The target is a LAGLIDADG homing endonuclease domain-containing protein from Mycobacteriaceae.

Target sequence: MDRATEDFVRGLIHSDGCRVVANDRGIKSIRYHFTNHSDDILNLFTAALDHLGIPWTRSTKYVVSIYRKAATTRLDEFIGPKV

Starting minibinder sequence: SPQEEFEARALAIIAAGIRKSLEGAARELAEAVRTRSRRRLEYVAYDVRELTGILRAFLSALSVSEAGPRFAGAYRELKRMLERLQRDFERARN

Predicted structure:
Amino acid sequence: MDRATEDFVRGLIHSDGCRVVANDRGIKSIRYHFTNHSDDILNLFTAALDHLGIPWTRSTKYVVSIYRKAATTRLDEFIGPKV
Amino acid sequence: SPQEEFEARALAIIAAGIRKSLEGAARELAEAVRTRSRRRLEYVAYDVRELTGILRAFLSALSVSEAGPRFAGAYRELKRMLERLQRDFERARN
Repeated sequence: MDRATEDFVRGLIHSDGCRVVANDRGIKSIRYHFTNHSDDILNLFTAALDHLGIPWTRSTKYVVSIYRKAATTRLDEFIGPKV
Repeated sequence: SPQEEFEARALAIIAAGIRKSLEGAARELAEAVRTRSRRRLEYVAYDVRELTGILRAFLSALSVSEAGPRFAGAYRELKRMLERLQRDFERARN
């Protein structure tokens, strides 16, 4: 368990991320996106995800996405509402 | 403990990433000033806002980690770098 890294990731997602319900041909799924124009900040985010064992994809030049069900379920365990 | 050392490695990587981002923003600010580019200055404004939130998230992570006290010095250094960046940005904007 890595509470510190979880707390850091939560802070970043609350700041520059979002949780989206996607509908892919009638199948609903959860996705997380983190957006930033800085490669350094994107790499910081993905390094934190790597430490948690959460797989991610660089979906565009500016966006890191998490879409695997196991990964989004794991995020849902510690990502709460924005304070 | 193995768990504490695992957390320390994560915090070290995070601290190094924040430093790299602060250094990059400082270079971009210097370029914005040198070229008198309002577009570049607008990007620096975003960087400063983002790094402020990131450093707050780092401090929060330190407060919940048993390895956190080992990073008090790193946090203070990063905070000084951010404060300098903020002052330099305000000077350039005015």

Every structure and every change in binding described here is computed, not measured.

## Mutant 1: A57F

The starting design is the first parent. Its Ala57, in helix 2, rests against target Phe8. How is binding affected by A57F?

Prediction: Negatively, by a wide margin. The mutant cannot be placed reliably on the target. A phenyl ring probably overfills a space suited to alanine's methyl group, and Ala57 stays.

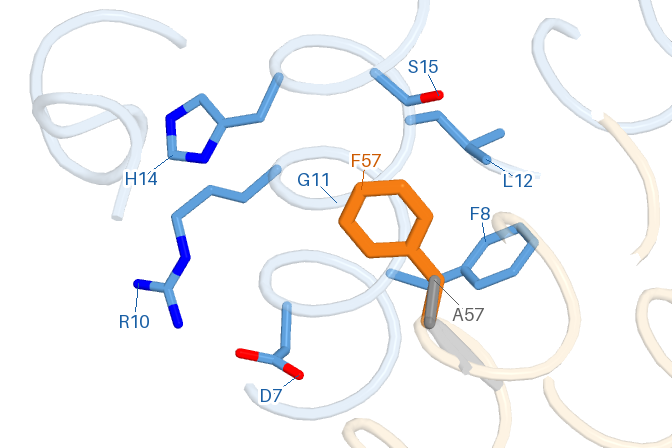
A57F laid onto the parent's pose, with the old side chain gray, the new one orange and target residues, including Phe8, Gly11 and Leu12, blue. In every panel, a dashed line is a polar contact in that particular model; only those that persist from model to model count as bonds in the text.

## Mutant 2: E50Q

Binder Glu50, in helix 2, lies near another negative charge, target Asp16. Would the E50Q mutant bind better or worse than the parent?

Prediction: Neither; about the same. Neutral Gln50 contacts Asp16 and hydrogen-bonds to it. The contacts do not explain why this brings no gain. The parent is unchanged.

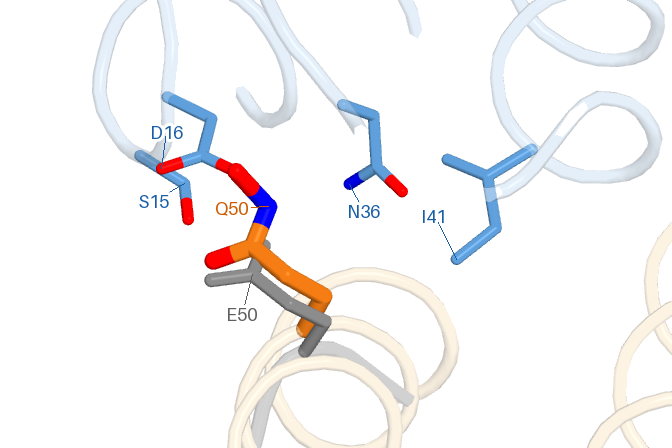
E50Q with target Ser15, Asp16, Asn36 and Ile41.

## Mutant 3: K20E

Binder Lys20, in helix 1, forms a salt bridge with target Asp40. After K20E, does the binder attach better than before?

Prediction: No, it attaches less well. Glu20 hardly reaches Asp40. Reversing the charge likely turns attraction into repulsion, and Lys20 stays.

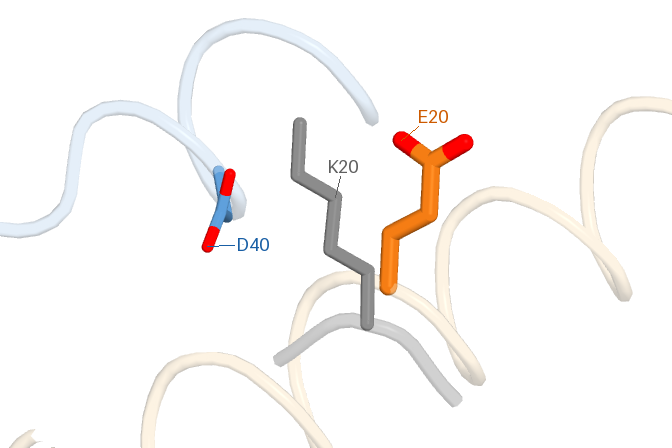
K20E with target Asp40.

## Mutant 4: F58I

Binder Phe58, in helix 2, only grazes target Phe8. True or false: relative to the parent, F58I would favor binding.

Prediction: False; it would strongly disfavor binding. No dependable bound arrangement emerges. So light a contact hardly explains the loss, though the ring may support the binder's own fold. Phe58 is retained.

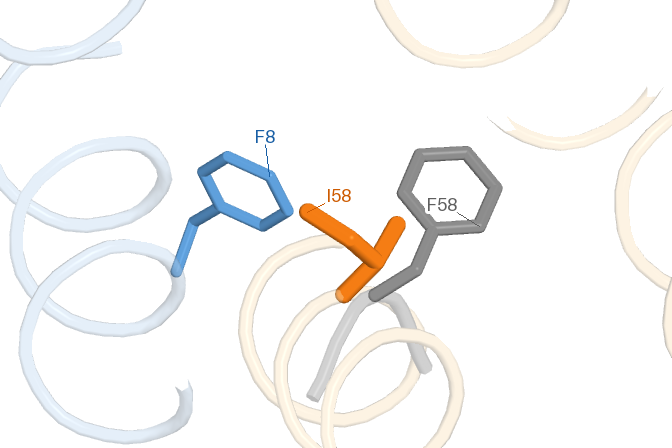
F58I with target Phe8.

## Mutant 5: A10Y

Binder Ala10, in helix 1, sits against target His51. How would A10Y change the interaction?

Prediction: It would weaken it greatly. The modelled binder has no clear position on the target, perhaps because tyrosine's bulk keeps helix 1 from approaching. The mutation is dropped.

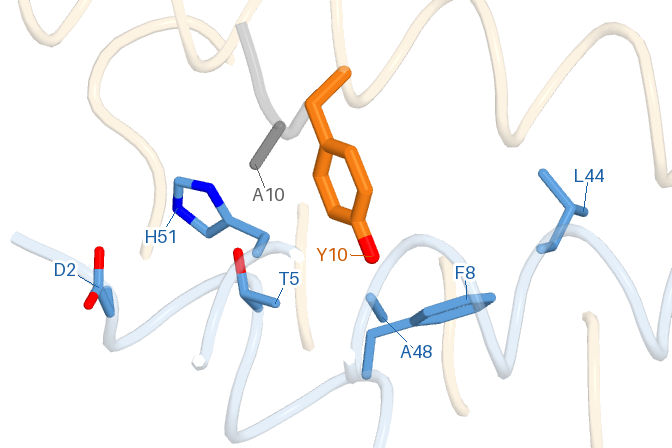
A10Y amid target residues including Thr5, Phe8 and His51.

## Mutant 6: F6H

Binder Phe6, in helix 1, lies against target Asp2 and His51. How does F6H rate as a modification to binding?

Prediction: Beneficial, most likely. His6 still contacts both residues and now hydrogen-bonds to each. A ring carrying nitrogens seems to suit this polar patch better than a hydrocarbon ring does. This mutant becomes the parent.

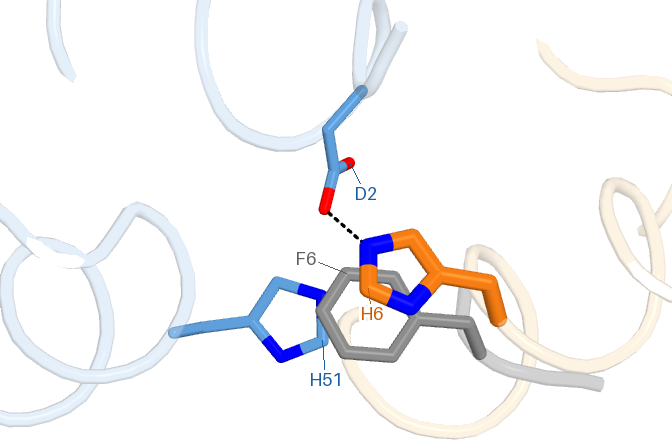
F6H with target Asp2 and His51.

## Mutant 7: I54W

Binder Ile54, in helix 2, nestles among target Phe8, Leu12, Ile41 and Leu44. How is binding affected by I54W?

Prediction: Negatively, and severely. No trustworthy complex is obtained. Tryptophan is hydrophobic like this pocket but is probably too large for it. Ile54 stays.

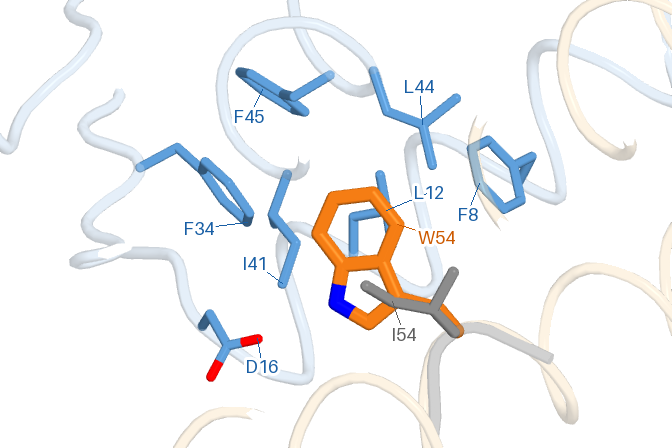
I54W amid target residues including Phe8, Leu12, Ile41 and Leu44.

## Mutant 8: S21A

Binder Ser21, in helix 1, makes only glancing contact with target Asp40 and Ile41. Would the S21A mutant bind better or worse than the parent?

Prediction: Better than the parent. Ala21 touches the same residues just as lightly, and binder His6 loses its packing against target Asp2, so the contacts do not explain the gain. Alanine's stronger preference for helices may steady the binder. S21A joins F6H in the parent.

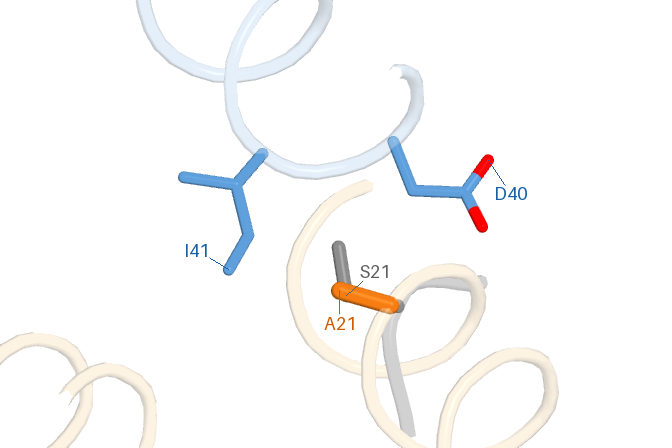
S21A with target Asp40 and Ile41.

## Mutant 9: A61S

Binder Ala61, in helix 2, contacts target Ala4 and has a backbone hydrogen bond with target Asp7. After A61S, does the binder attach better than before?

Prediction: No, about as before. Ser61 keeps the Ala4 contact and reaches target Phe8, but lacks the bond to Asp7. These changes may offset each other, and the parent keeps Ala61.

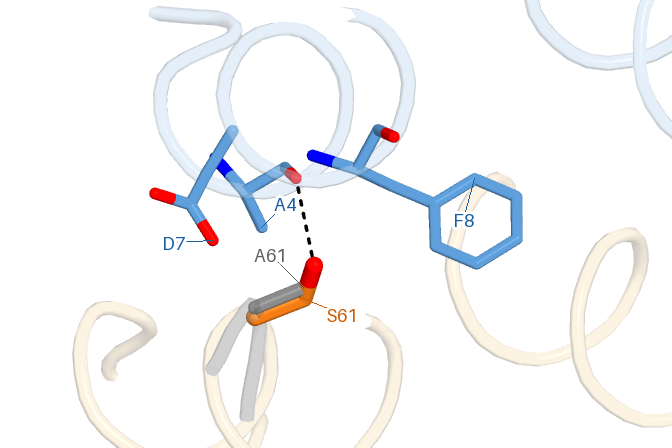
A61S with target Ala4, Asp7 and Phe8.

## Mutant 10: E7F

Binder Glu7, in helix 1, skims target Met1, Asp2, Arg3 and Ala4. True or false: relative to the parent, E7F would favor binding.

Prediction: False; it would heavily disfavor binding. Phe7 settles against Met1 and Asp2, but binder Gln3 loses its hydrogen bond to the Met1 backbone. Binder Ile14 also parts from target Leu44, and binder Ser60 no longer bonds to target Asp7. The ring may shift the binder at the expense of these contacts. Glu7 stays.

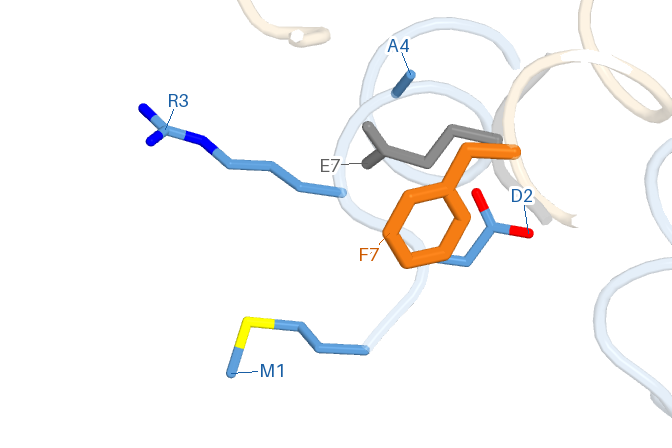
E7F with target Met1, Asp2, Arg3 and Ala4.

## Mutant 11: L51W

Binder Leu51, in helix 2, leans on target Ile41. How would L51W change the interaction?

Prediction: It would weaken it sharply. Trp51 still meets Ile41, and binder Leu11, Ala21 and Tyr46 gain contact with target Ala4, Asp40 and His37, respectively. However, binder Ile14 and Val64 come away from target Leu44 and Ala4. The large indole plausibly tilts the helices into a poorer fit. Leu51 is retained.

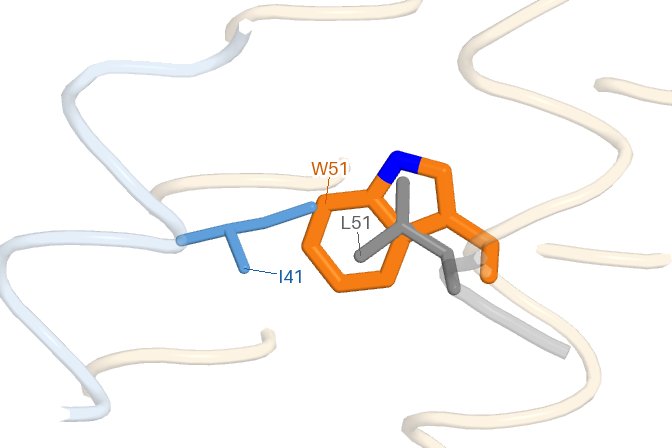
L51W with target Ile41.

## Mutant 12: I54L

Binder Ile54 occupies the hydrophobic pocket of target Phe8, Leu12, Ile41 and Leu44. How does I54L rate as a modification to binding?

Prediction: Very harmful, most likely. Leu54 reaches the same residues, and binder Tyr46 gains contact with target His37, but binder Leu51 and Val64 lose target Ile41 and Ala4. Leucine matches isoleucine in size but branches differently, so this result and I54W suggest that both shape and volume matter. Ile54 stays.

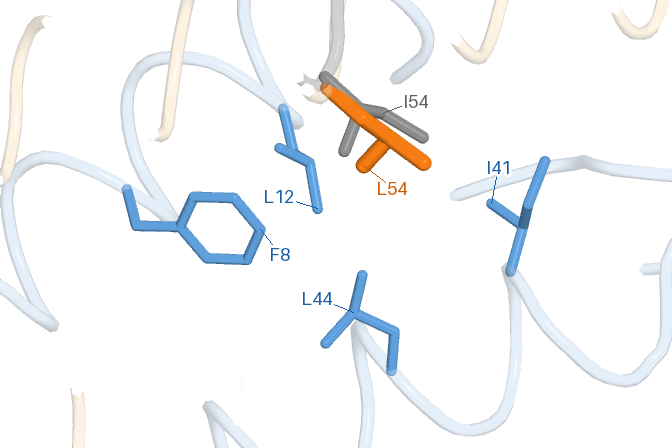
I54L with target Phe8, Leu12, Ile41 and Leu44.

## Mutant 13: K20F

In the current parent, binder Lys20 lies against target Asp40. How is binding affected by K20F?

Prediction: Negatively, to a large degree. Phe20 scarcely meets Asp40. Like glutamate, phenylalanine offers this acid no positive charge, which may account for both losses. The parent keeps Lys20.

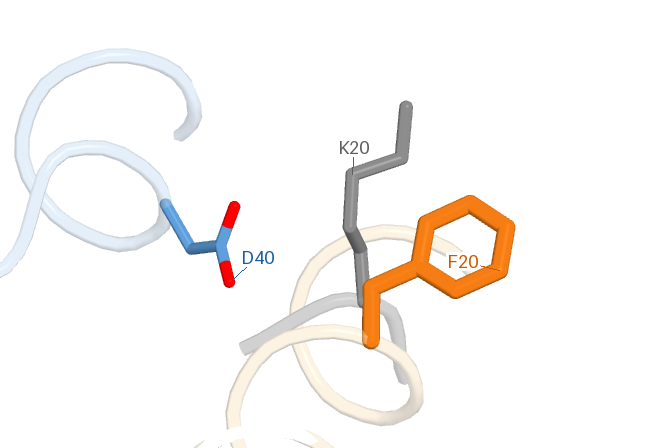
K20F with target Asp40.

## Mutant 14: E7Y

Binder Glu7 lightly brushes the target from Met1 to Ala4. Would the E7Y mutant bind better or worse than the parent?

Prediction: Far worse than the parent. Tyr7 contacts target Met1 and Asp2 and hydrogen-bonds to the Met1 backbone, while binder Tyr43, Tyr46 and Asp47 gain interactions with target His37. Yet binder Gln3 loses its bond to Met1, and binder Ile14 and Leu51 leave target Leu44 and Ile41. As with E7F, the new contacts apparently fail to repay the displaced ones. The mutation is dropped.

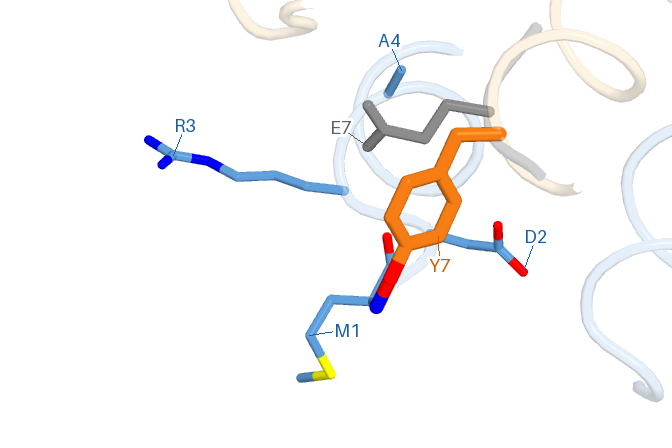
E7Y with target Met1, Asp2, Arg3 and Ala4.

## Mutant 15: E7M

Binder Glu7 remains in faint contact with target Met1 through Ala4. After E7M, does the binder attach better than before?

Prediction: No, it attaches much less well. Met7 only grazes Met1. Binder Gln3 and His6 lose hydrogen bonds to target Met1 and His51, and binder Ile14 again leaves target Leu44. A flexible side chain fares as poorly as the rings, suggesting that glutamate's charge or polarity helps seat helix 1. Glu7 stays.

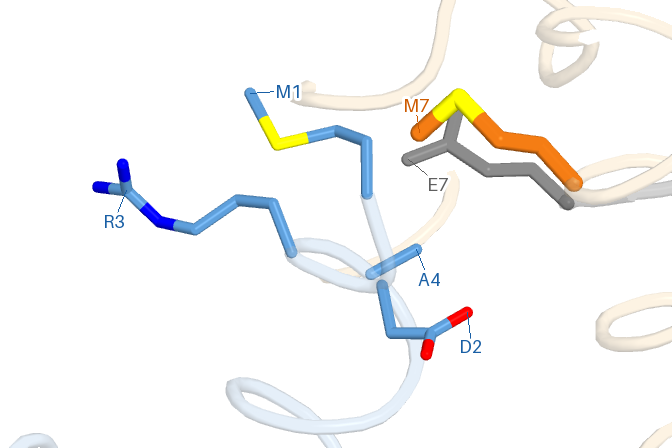
E7M with target Met1, Asp2, Arg3 and Ala4.

## Mutant 16: A10G

Binder Ala10 rests against target His51. True or false: relative to the parent, A10G would favor binding.

Prediction: True. Gly10 makes a backbone hydrogen bond with His51. Binder His6 trades its hydrogen bond to target Asp2 for packing, and binder Glu7 presses against Asp2 despite their like charges. Binder Glu50 and Val64 lose packing with target Asp16 and Ala4. Removing the methyl group probably allows a closer approach to His51, consistent with the loss from bulky tyrosine. A10G is kept.

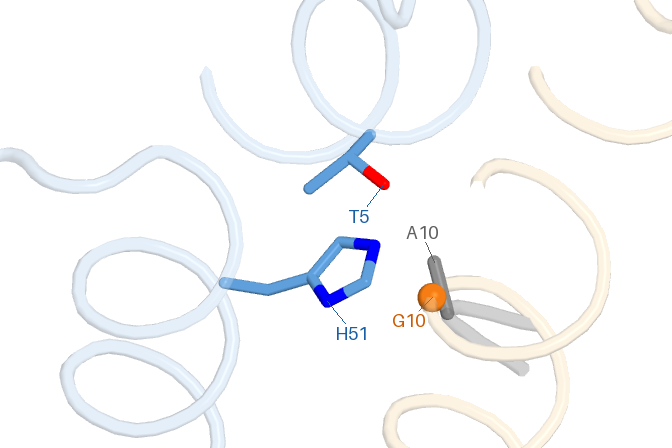
A10G with target Thr5 and His51.

## The resulting design

The best design overall is F6H/A10G/S21A, which is predicted to bind far better than the start.

Final sequence: SPQEEHEARGLAIIAAGIRKALEGAARELAEAVRTRSRRRLEYVAYDVRELTGILRAFLSALSVSEAGPRFAGAYRELKRMLERLQRDFERARN

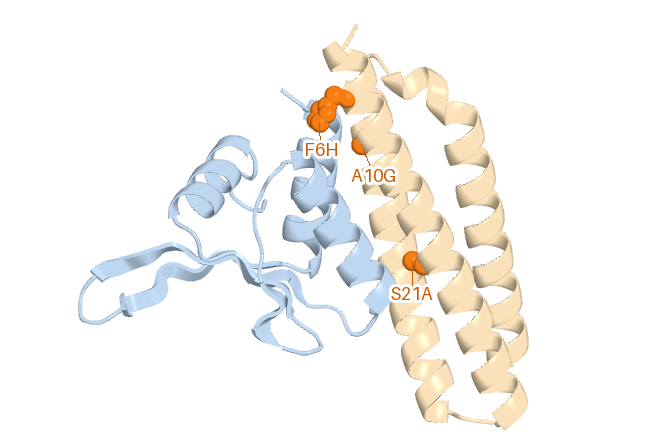
The final complex, with the target pale blue, the binder pale orange and the side chains that differ from the start as orange spheres.

## What this target wants from a binder

The predictions favor a closely fitted hydrophobic center around target Phe8, Ile41 and Leu44. On the binder, this means isoleucine at 54, a small alanine at 57, and keeping Leu51 and Phe58. Binder Ile14 is never mutated, but its separation from target Leu44 accompanies several large predicted losses.

Around that center, the favored binder has histidine at 6 and glycine at 10 to hydrogen-bond with target His51, glutamate at 7, a positive lysine at 20 near target Asp40, and alanine at 21. Glutamine at 50 and serine at 61 make little predicted difference.

The predictions argue against bulky rings at binder positions 10, 51, 54 and 57, altered branching at 54, large hydrophobic residues at 7, and removing the positive charge at 20. A new contact is not enough to favor a mutation if the surrounding fit suffers.